# Fitting a minibinder to a phycobilisome protein

The starting design was a 78-residue minibinder that laid its second and third helices against a largely helical target, a phycobilisome protein from Chamaesiphon.

Target sequence: MITLLEALVDGADGSYASKQDLRKLEHVISSWAERKEAYLAIEAKEKEILDRAIKAMEDSKIFQEQAMNALGVDRCRRDMTLGLRAYSLAMLLQDEEMLKERFIHWQKNILQAMGFRHYQGYKFLLEAIYVELPQAHADLLKPYIKIAQDAISAI

Starting binder: MYFFFLSGAGSVESIVIYYLYKDYGDKDELRKALKALEKAKKKAEKYYGKSPEKEKEFEERIRDKLEEVIEEIRELLR

This is the structural model for those sequences.
Amino acid sequence: MITLLEALVDGADGSYASKQDLRKLEHVISSWAERKEAYLAIEAKEKEILDRAIKAMEDSKIFQEQAMNALGVDRCRRDMTLGLRAYSLAMLLQDEEMLKERFIHWQKNILQAMGFRHYQGYKFLLEAIYVELPQAHADLLKPYIKIAQDAISAI
Amino acid sequence: MYFFFLSGAGSVESIVIYYLYKDYGDKDELRKALKALEKAKKKAEKYYGKSPEKEKEFEERIRDKLEEVIEEIRELLR
Repeated sequence: MITLLEALVDGADGSYASKQDLRKLEHVISSWAERKEAYLAIEAKEKEILDRAIKAMEDSKIFQEQAMNALGVDRCRRDMTLGLRAYSLAMLLQDEEMLKERFIHWQKNILQAMGFRHYQGYKFLLEAIYVELPQAHADLLKPYIKIAQDAISAI
Repeated sequence: MYFFFLSGAGSVESIVIYYLYKDYGDKDELRKALKALEKAKKKAEKYYGKSPEKEKEFEERIRDKLEEVIEEIRELLR
């Protein structure tokens, strides 16, 4: 949405493409109410979603083998929180490019710099949203989580 | 998530990343979206009213939807 709107505003020939631009805008805004409902539901369930995802992570073999301390768990929760908010906002605004530039590109660069190659947090988050949210809302959010998962797996 | 394997170090990079991302919250992106919608509405208004009568209903519907979305973003920002 932001990327599309900025292109419409900054376009060199607004008069020539104005009807086509209005149809693109109508297409995006026609689903706003559904996306807003999902966004508010995710915000209302943020704690429950994160609690479930962190519990599943703590119960996992990979986490137990790492013997992570309480400070490390807090950092994992913080990262999942930032991710969930970024995915939810990208879903609300229907803007994959914002998600890629604002969050995924940055996260990928940090993981590469740290030599981190194994990444399962998206799994726990995906499982949690399908338990804590109605399926319709989880379905709207899933594509944005998958974009992040795919981008990081490509390292 | 990338902190699953960095947790034992408590790295300075993790702290810096947190502070940088913290300042770039949902409200900042919602304010950008609101500003972009208001500019798009203003640009579209330059071309409204010059159309044949049969296109007038389409233009009014888009105007009404834009105003609805703008107001709902304002509510999210409150």

The binder's second helix ran from the target's W106 and R102, past L89, I2, L5 and V9, to the target loop around S15. Its third helix followed the target's L22, E26, I29 and W32, mixing hydrophobic packing with salt bridges. Nothing here was measured in a lab: the structures were computed, and each effect was judged by how a prediction model rated the interface.

Each candidate was made from the best design so far, called the reference, and compared with it.

## The third helix and the N-terminal loop

The first candidate combined L20F, K65N and E72L. Binder L20 had no stable partner, K65 rested on target I29, and E72 made a hydrogen bond to target W32 and a salt bridge to target K36. Predicted binding was reduced. The candidate could not be placed with confidence, so the loss of E72's polar bonds is only one possible cause.

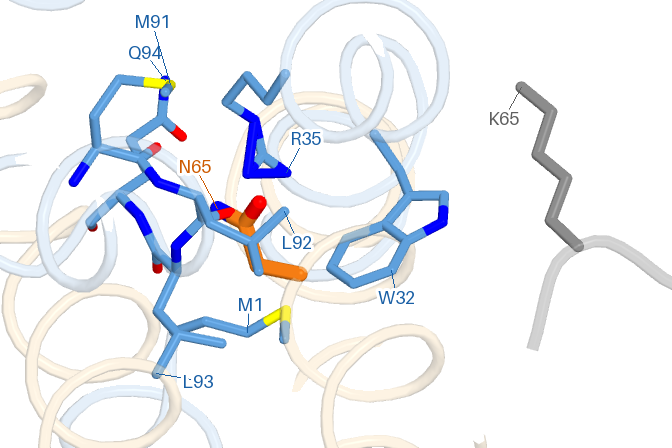
K65N overlaid on the earlier pose, with the old side chain gray, the new one orange and target residues, including W32, R35 and L92, blue. Dashes in these pictures mark polar contacts in a single prediction; the text goes by what most predictions agree on, which may be fewer bonds.

Next came M1E, Y2F and R61Y. The binder's M1 and Y2 only grazed target F116, with M1 also brushing target Y119, while R61 formed a salt bridge with target E26. Predicted binding was essentially unchanged, and the reference stayed. In a shifted pose, F2 settled on target F116, but E1 approached the like-charged target D79, and Y61 touched E26 without a salt bridge. Gains and losses may have cancelled.

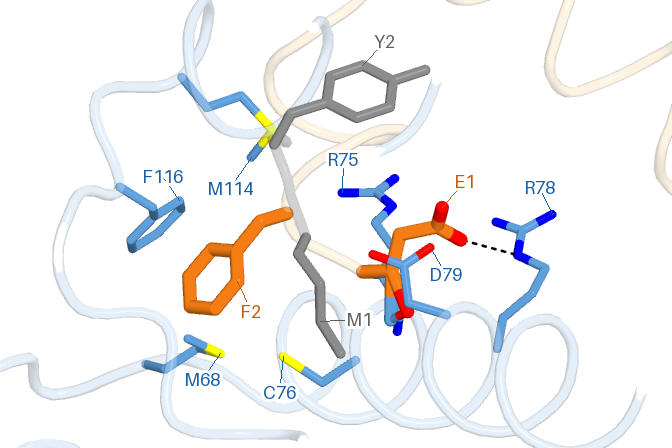
M1E and Y2F near target C76, D79 and F116, with the old binder overlaid on the new pose.

F5V and I17Y changed a loop residue that skimmed target I62, Q66 and Y119, and a helix residue that lay against target W106 and I110. The pair improved predicted binding and became the reference. The binder shifted: V5 had no lasting contact, Y17 met target R78, and binder K32 and Y48 reached target I2 and L22, respectively. The new seating may explain the gain, though neither mutation was tested alone.

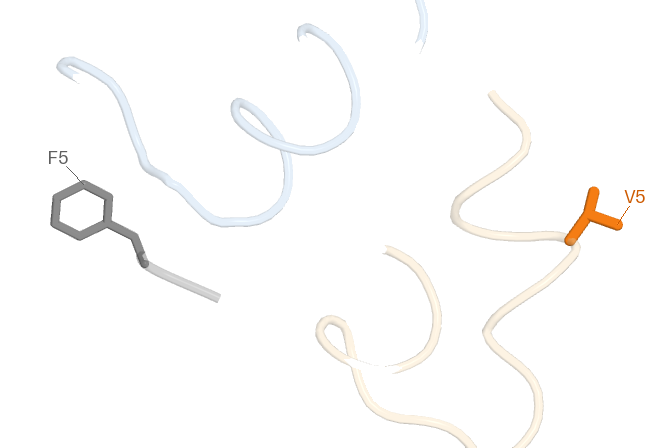
F5V, with the old binder overlaid on the new pose and no target residue near enough to draw.

## Facing the target's W32 and R102

E29K and E72K reversed two charges. Binder E29 had lain against target L89 and M98 and paired with R102, while binder E72 held target W32 and K36. Predicted binding was sharply reduced, and no reliable pose emerged. Both lysines would have faced positive target residues, making repulsion a plausible cause, but their shares of the damage could not be separated.

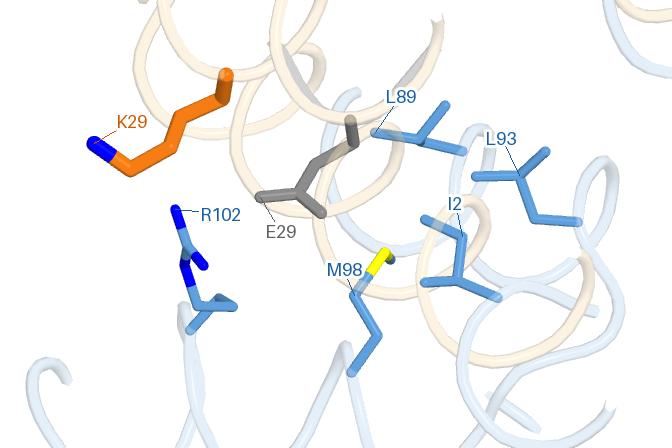
E29K overlaid on the earlier pose, near target L89, M98 and R102.

E72D shortened the acid that bonded to target W32 and K36 by one carbon. Predicted binding improved, and the mutation was carried forward. D72 kept both the hydrogen bond and the salt bridge, while binder L76 lost touch with W32. The contacts offer no clear explanation, although a shorter side chain may give up less flexibility to make the same bonds.

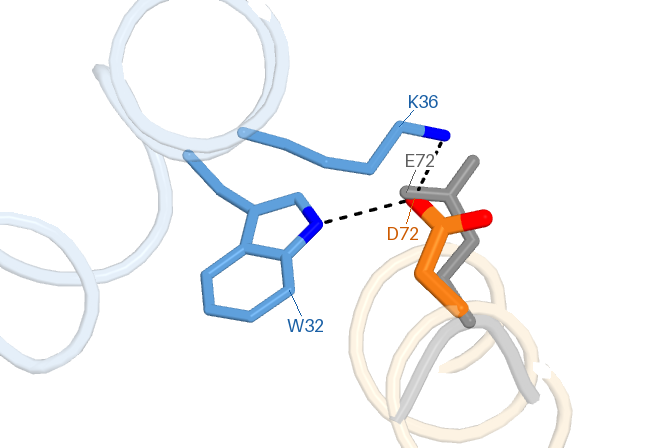
E72D beside target W32 and K36.

The next candidate carried L20I, D26P and A36L. L20 still lacked a partner, D26 touched target L89 and hydrogen-bonded to target Y39, and A36 sat on target L5. Together they improved predicted binding, giving a new reference. I20 reached target W106, P26 kept L89 without the hydrogen bond, and L36 spread across target I2, L5, E6 and V9. Binder Y2 also gained a backbone hydrogen bond with target H118. Broader hydrophobic coverage probably helped, but the credit belongs to the set.

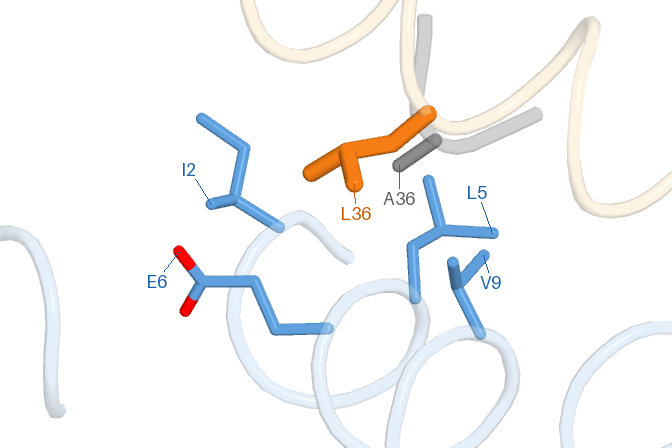
A36L among target I2, L5, E6 and V9.

F4I and D72W followed. By then binder F4 lay against target I62, F63, Q66 and M68, and D72 was bonded to target W32 and K36. The result was reduced predicted binding. I4 made no stable contact, while W72 touched target W32, K36, Y39, L40 and L92 but made neither polar bond. The extra packing apparently could not repay the loss of the acid, the phenylalanine or both.

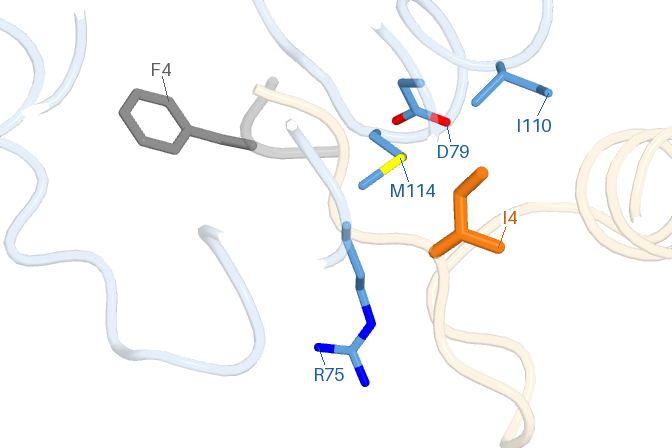
F4I with target R75, D79, I110 and M114, the old binder overlaid on the new pose.

E29P replaced the glutamate that leaned on target L89 and M98 and formed a salt bridge with R102. Predicted binding stayed about level, so the reference kept E29. Proline still touched all three target residues, and the backbone of binder G25 gained a hydrogen bond to R102. The salt bridge thus seemed dispensable, perhaps because the packing survived and the arginine found another partner.

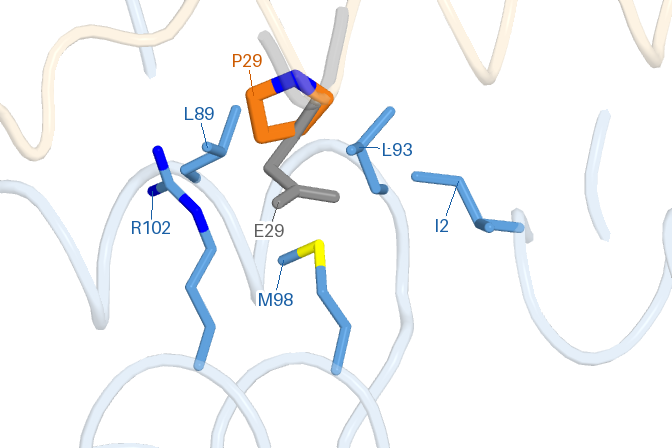
E29P beside target L89, M98 and R102.

## The target's loop around Y16

A9M and K50Q altered a first-helix alanine that lightly brushed target R75 and M114, and a lysine resting on target Y16. Predicted binding was improved, and both mutations joined the reference. M9 had no regular partner and Q50 stayed on Y16. Elsewhere, binder Y18 and Y47 picked up target R78 and K19, respectively, while some other packing lapsed. These contacts do not clearly account for the gain.

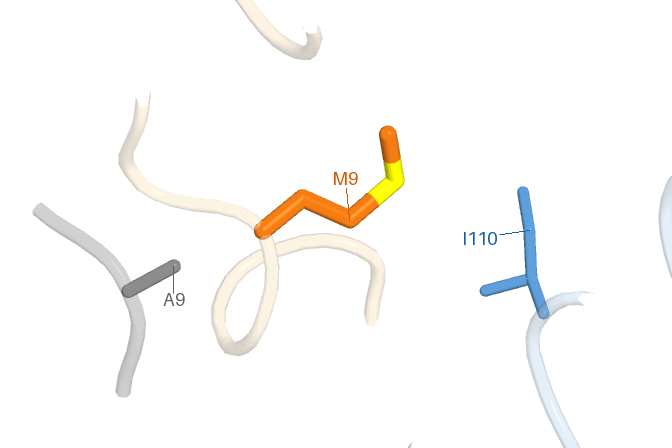
A9M with target I110, the old binder overlaid on the new pose.

V16A was then paired with Y47Q. Binder V16 had no consistent contact, whereas Y47 nestled against target Y16, K19 and L22. This candidate reduced predicted binding. Q47 retained Y16 and hydrogen-bonded to the backbone of target A17, but lost K19 and L22, and binder Y48 also left L22. A new hydrogen bond may have been a poor trade for the ring's packing, though V16A could have contributed.

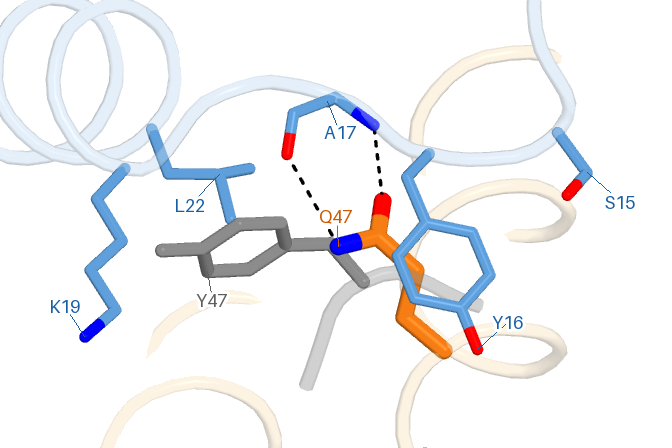
Y47Q beside target Y16, A17, K19 and L22.

A related candidate combined V16A, E38K and Y47Q. Of the three original residues, only Y47 consistently touched the target, at Y16, K19 and L22. Again, predicted binding was reduced. A16 and K38 on the binder found no partners, and Q47 once more bonded to the backbone of target A17 while giving up K19 and L22. The distant charge reversal evidently did not rescue the other two mutations.

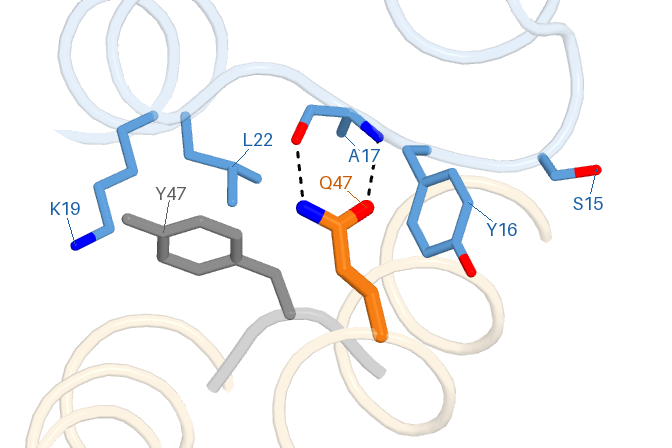
Y47Q in the triple mutant, with target S15, Y16, A17, K19 and L22.

E29L and Y47Q changed the glutamate at target L89, M98 and R102 along with the tyrosine at target Y16, K19 and L22. Reduced predicted binding followed. The pose moved, L29 lay against target I2, L89 and M98 without a salt bridge, and Q47 held only target Y16 and A17. With binder V16 intact this time, suspicion fell more heavily on the missing tyrosine.

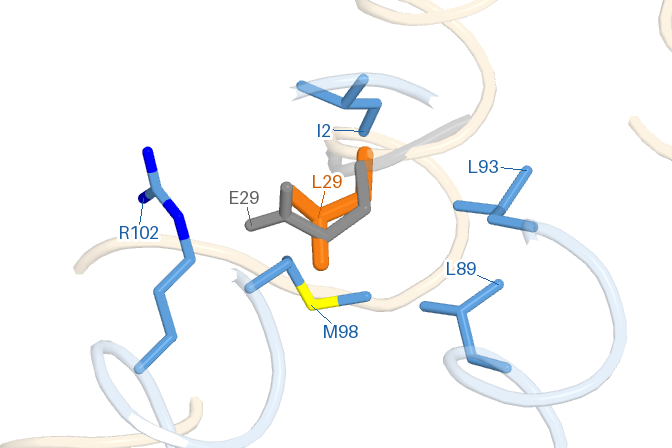
E29L near target I2, L89, M98 and R102.

Y47E changed only the residue that spanned target Y16, K19 and L22. On its own, it reduced predicted binding. E47 touched just Y16 and formed no salt bridge with K19. Together with the glutamine candidates, this suggests that the patch favors a broad aromatic surface over a slimmer polar side chain.

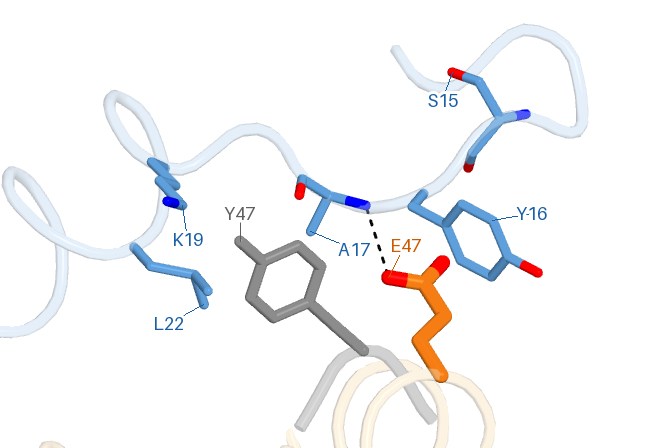
Y47E beside target Y16, K19 and L22.

## Side chains across the binder's three helices

D23N and E29L replaced an aspartate with no fixed partner and the glutamate that engaged target L89, M98 and R102. Predicted binding was effectively unchanged, and neither was kept. L29 touched those three residues plus target I2, N23 stayed free, and binder K32 came near the similarly positive R102. Added packing may have offset poorer electrostatics. This tolerance also pointed to Y47Q as the likelier problem in its earlier pairing with E29L.

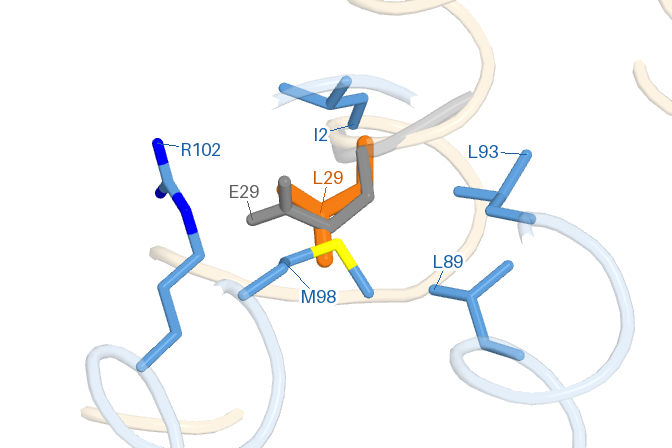
E29L with target I2, L89, L93, M98 and R102.

In D28R and K65L, the original aspartate had no stable contact and the lysine lay on target I29. There was no appreciable change in predicted binding, so the reference stood. R28 sat close to the positive target R102, while L65 took over the I29 contact. Lysine had probably been packing through its hydrocarbon stem, a job leucine can also do.

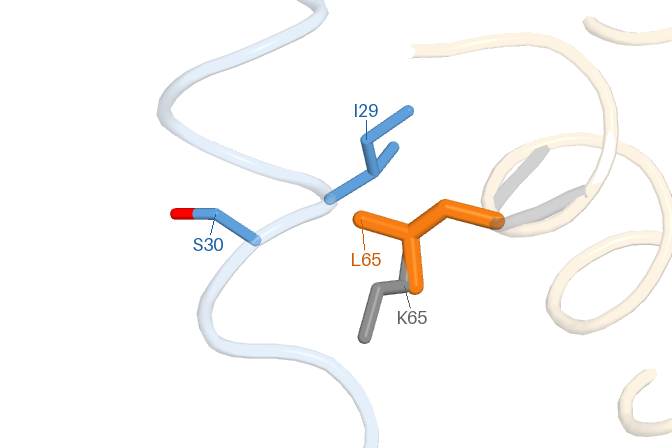
K65L beside target I29 and S30.

M9P put proline in place of a first-helix methionine that had no lasting hold on the target. It left predicted binding about the same and was not adopted. P9 had no partner either. Proline often disrupts helices, but this position seemed to ask little of its side chain.

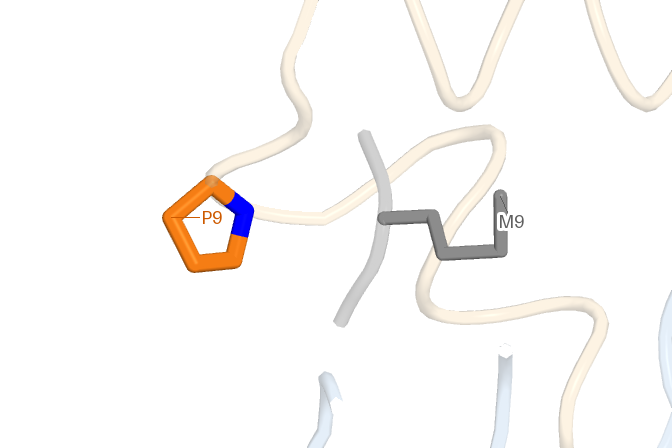
M9P, with the old binder overlaid on the new pose and no target residue within drawing range.

K32V replaced a lysine that touched target I2 and formed a salt bridge with target E6. Predicted binding was much the same, and the reference remained. V32 kept I2 without the salt bridge, while binder I20 and Y21 gained target W106 and I110, respectively, and a few other contacts slipped. The charge pair apparently added little, or the rearrangement made up for it.

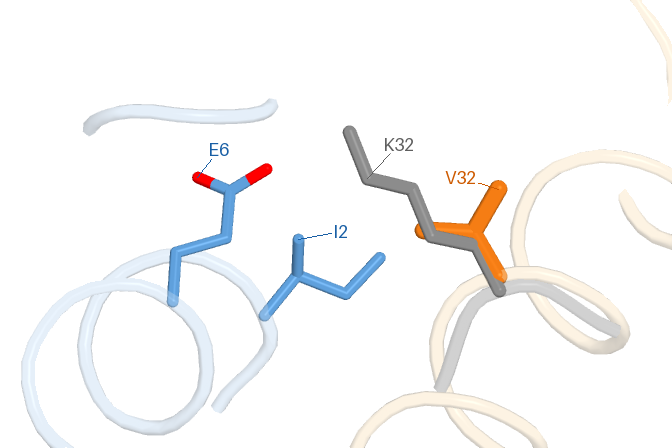
K32V beside target I2 and E6.

## What this target wants from a binder

The best design was the reference established by A9M and K50Q, which also carried F5V, I17Y, L20I, D26P, A36L and E72D. Its predicted binding was greatly improved over the start, and its interface was modelled with confidence.

Final binder: MYFFVLSGMGSVESIVYYYIYKDYGPKDELRKALKLLEKAKKKAEKYYGQSPEKEKEFEERIRDKLEEVIEDIRELLR

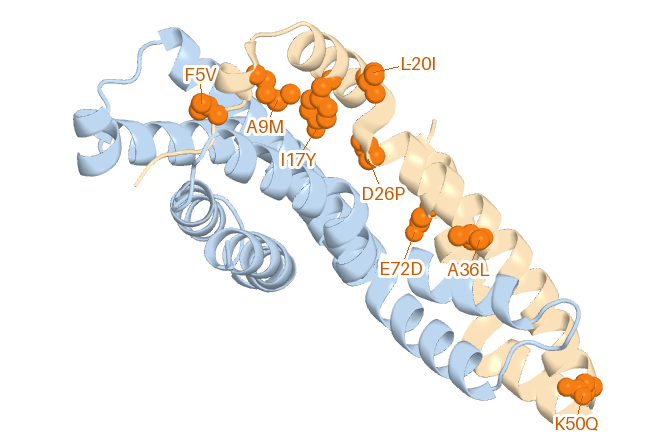
The whole final complex, with the target pale blue, the binder pale orange and side chains that differ from the start as orange spheres.

The predictions most clearly favor an aromatic side chain at binder position 47, against target Y16, K19 and L22, and an acid at position 72, preferably aspartate, bonded to target W32 and K36. Every candidate that gave up either feature had reduced predicted binding, although the acid was only ever removed alongside other mutations.

The favored design also supplies extensive hydrophobic packing. Binder A33, L36 and L37 cover the target's first helix, P26 and L30 meet target L89, and V69 and I73 lie on target W32. Binder Y17, Y18 and Y21 ended up against target W106, R78 and L82, respectively. The binder's N-terminal loop adds aromatic contacts, but its partners varied between models, so those details deserve less trust.

Not every salt bridge mattered equally. The predictions tolerated proline or leucine at binder position 29, valine at 32 and, in combination, tyrosine at 61, each of which preserved packing. They argue against placing lysines opposite both target R102 and K36, and against trading the ring at position 47 for glutamine or glutamate.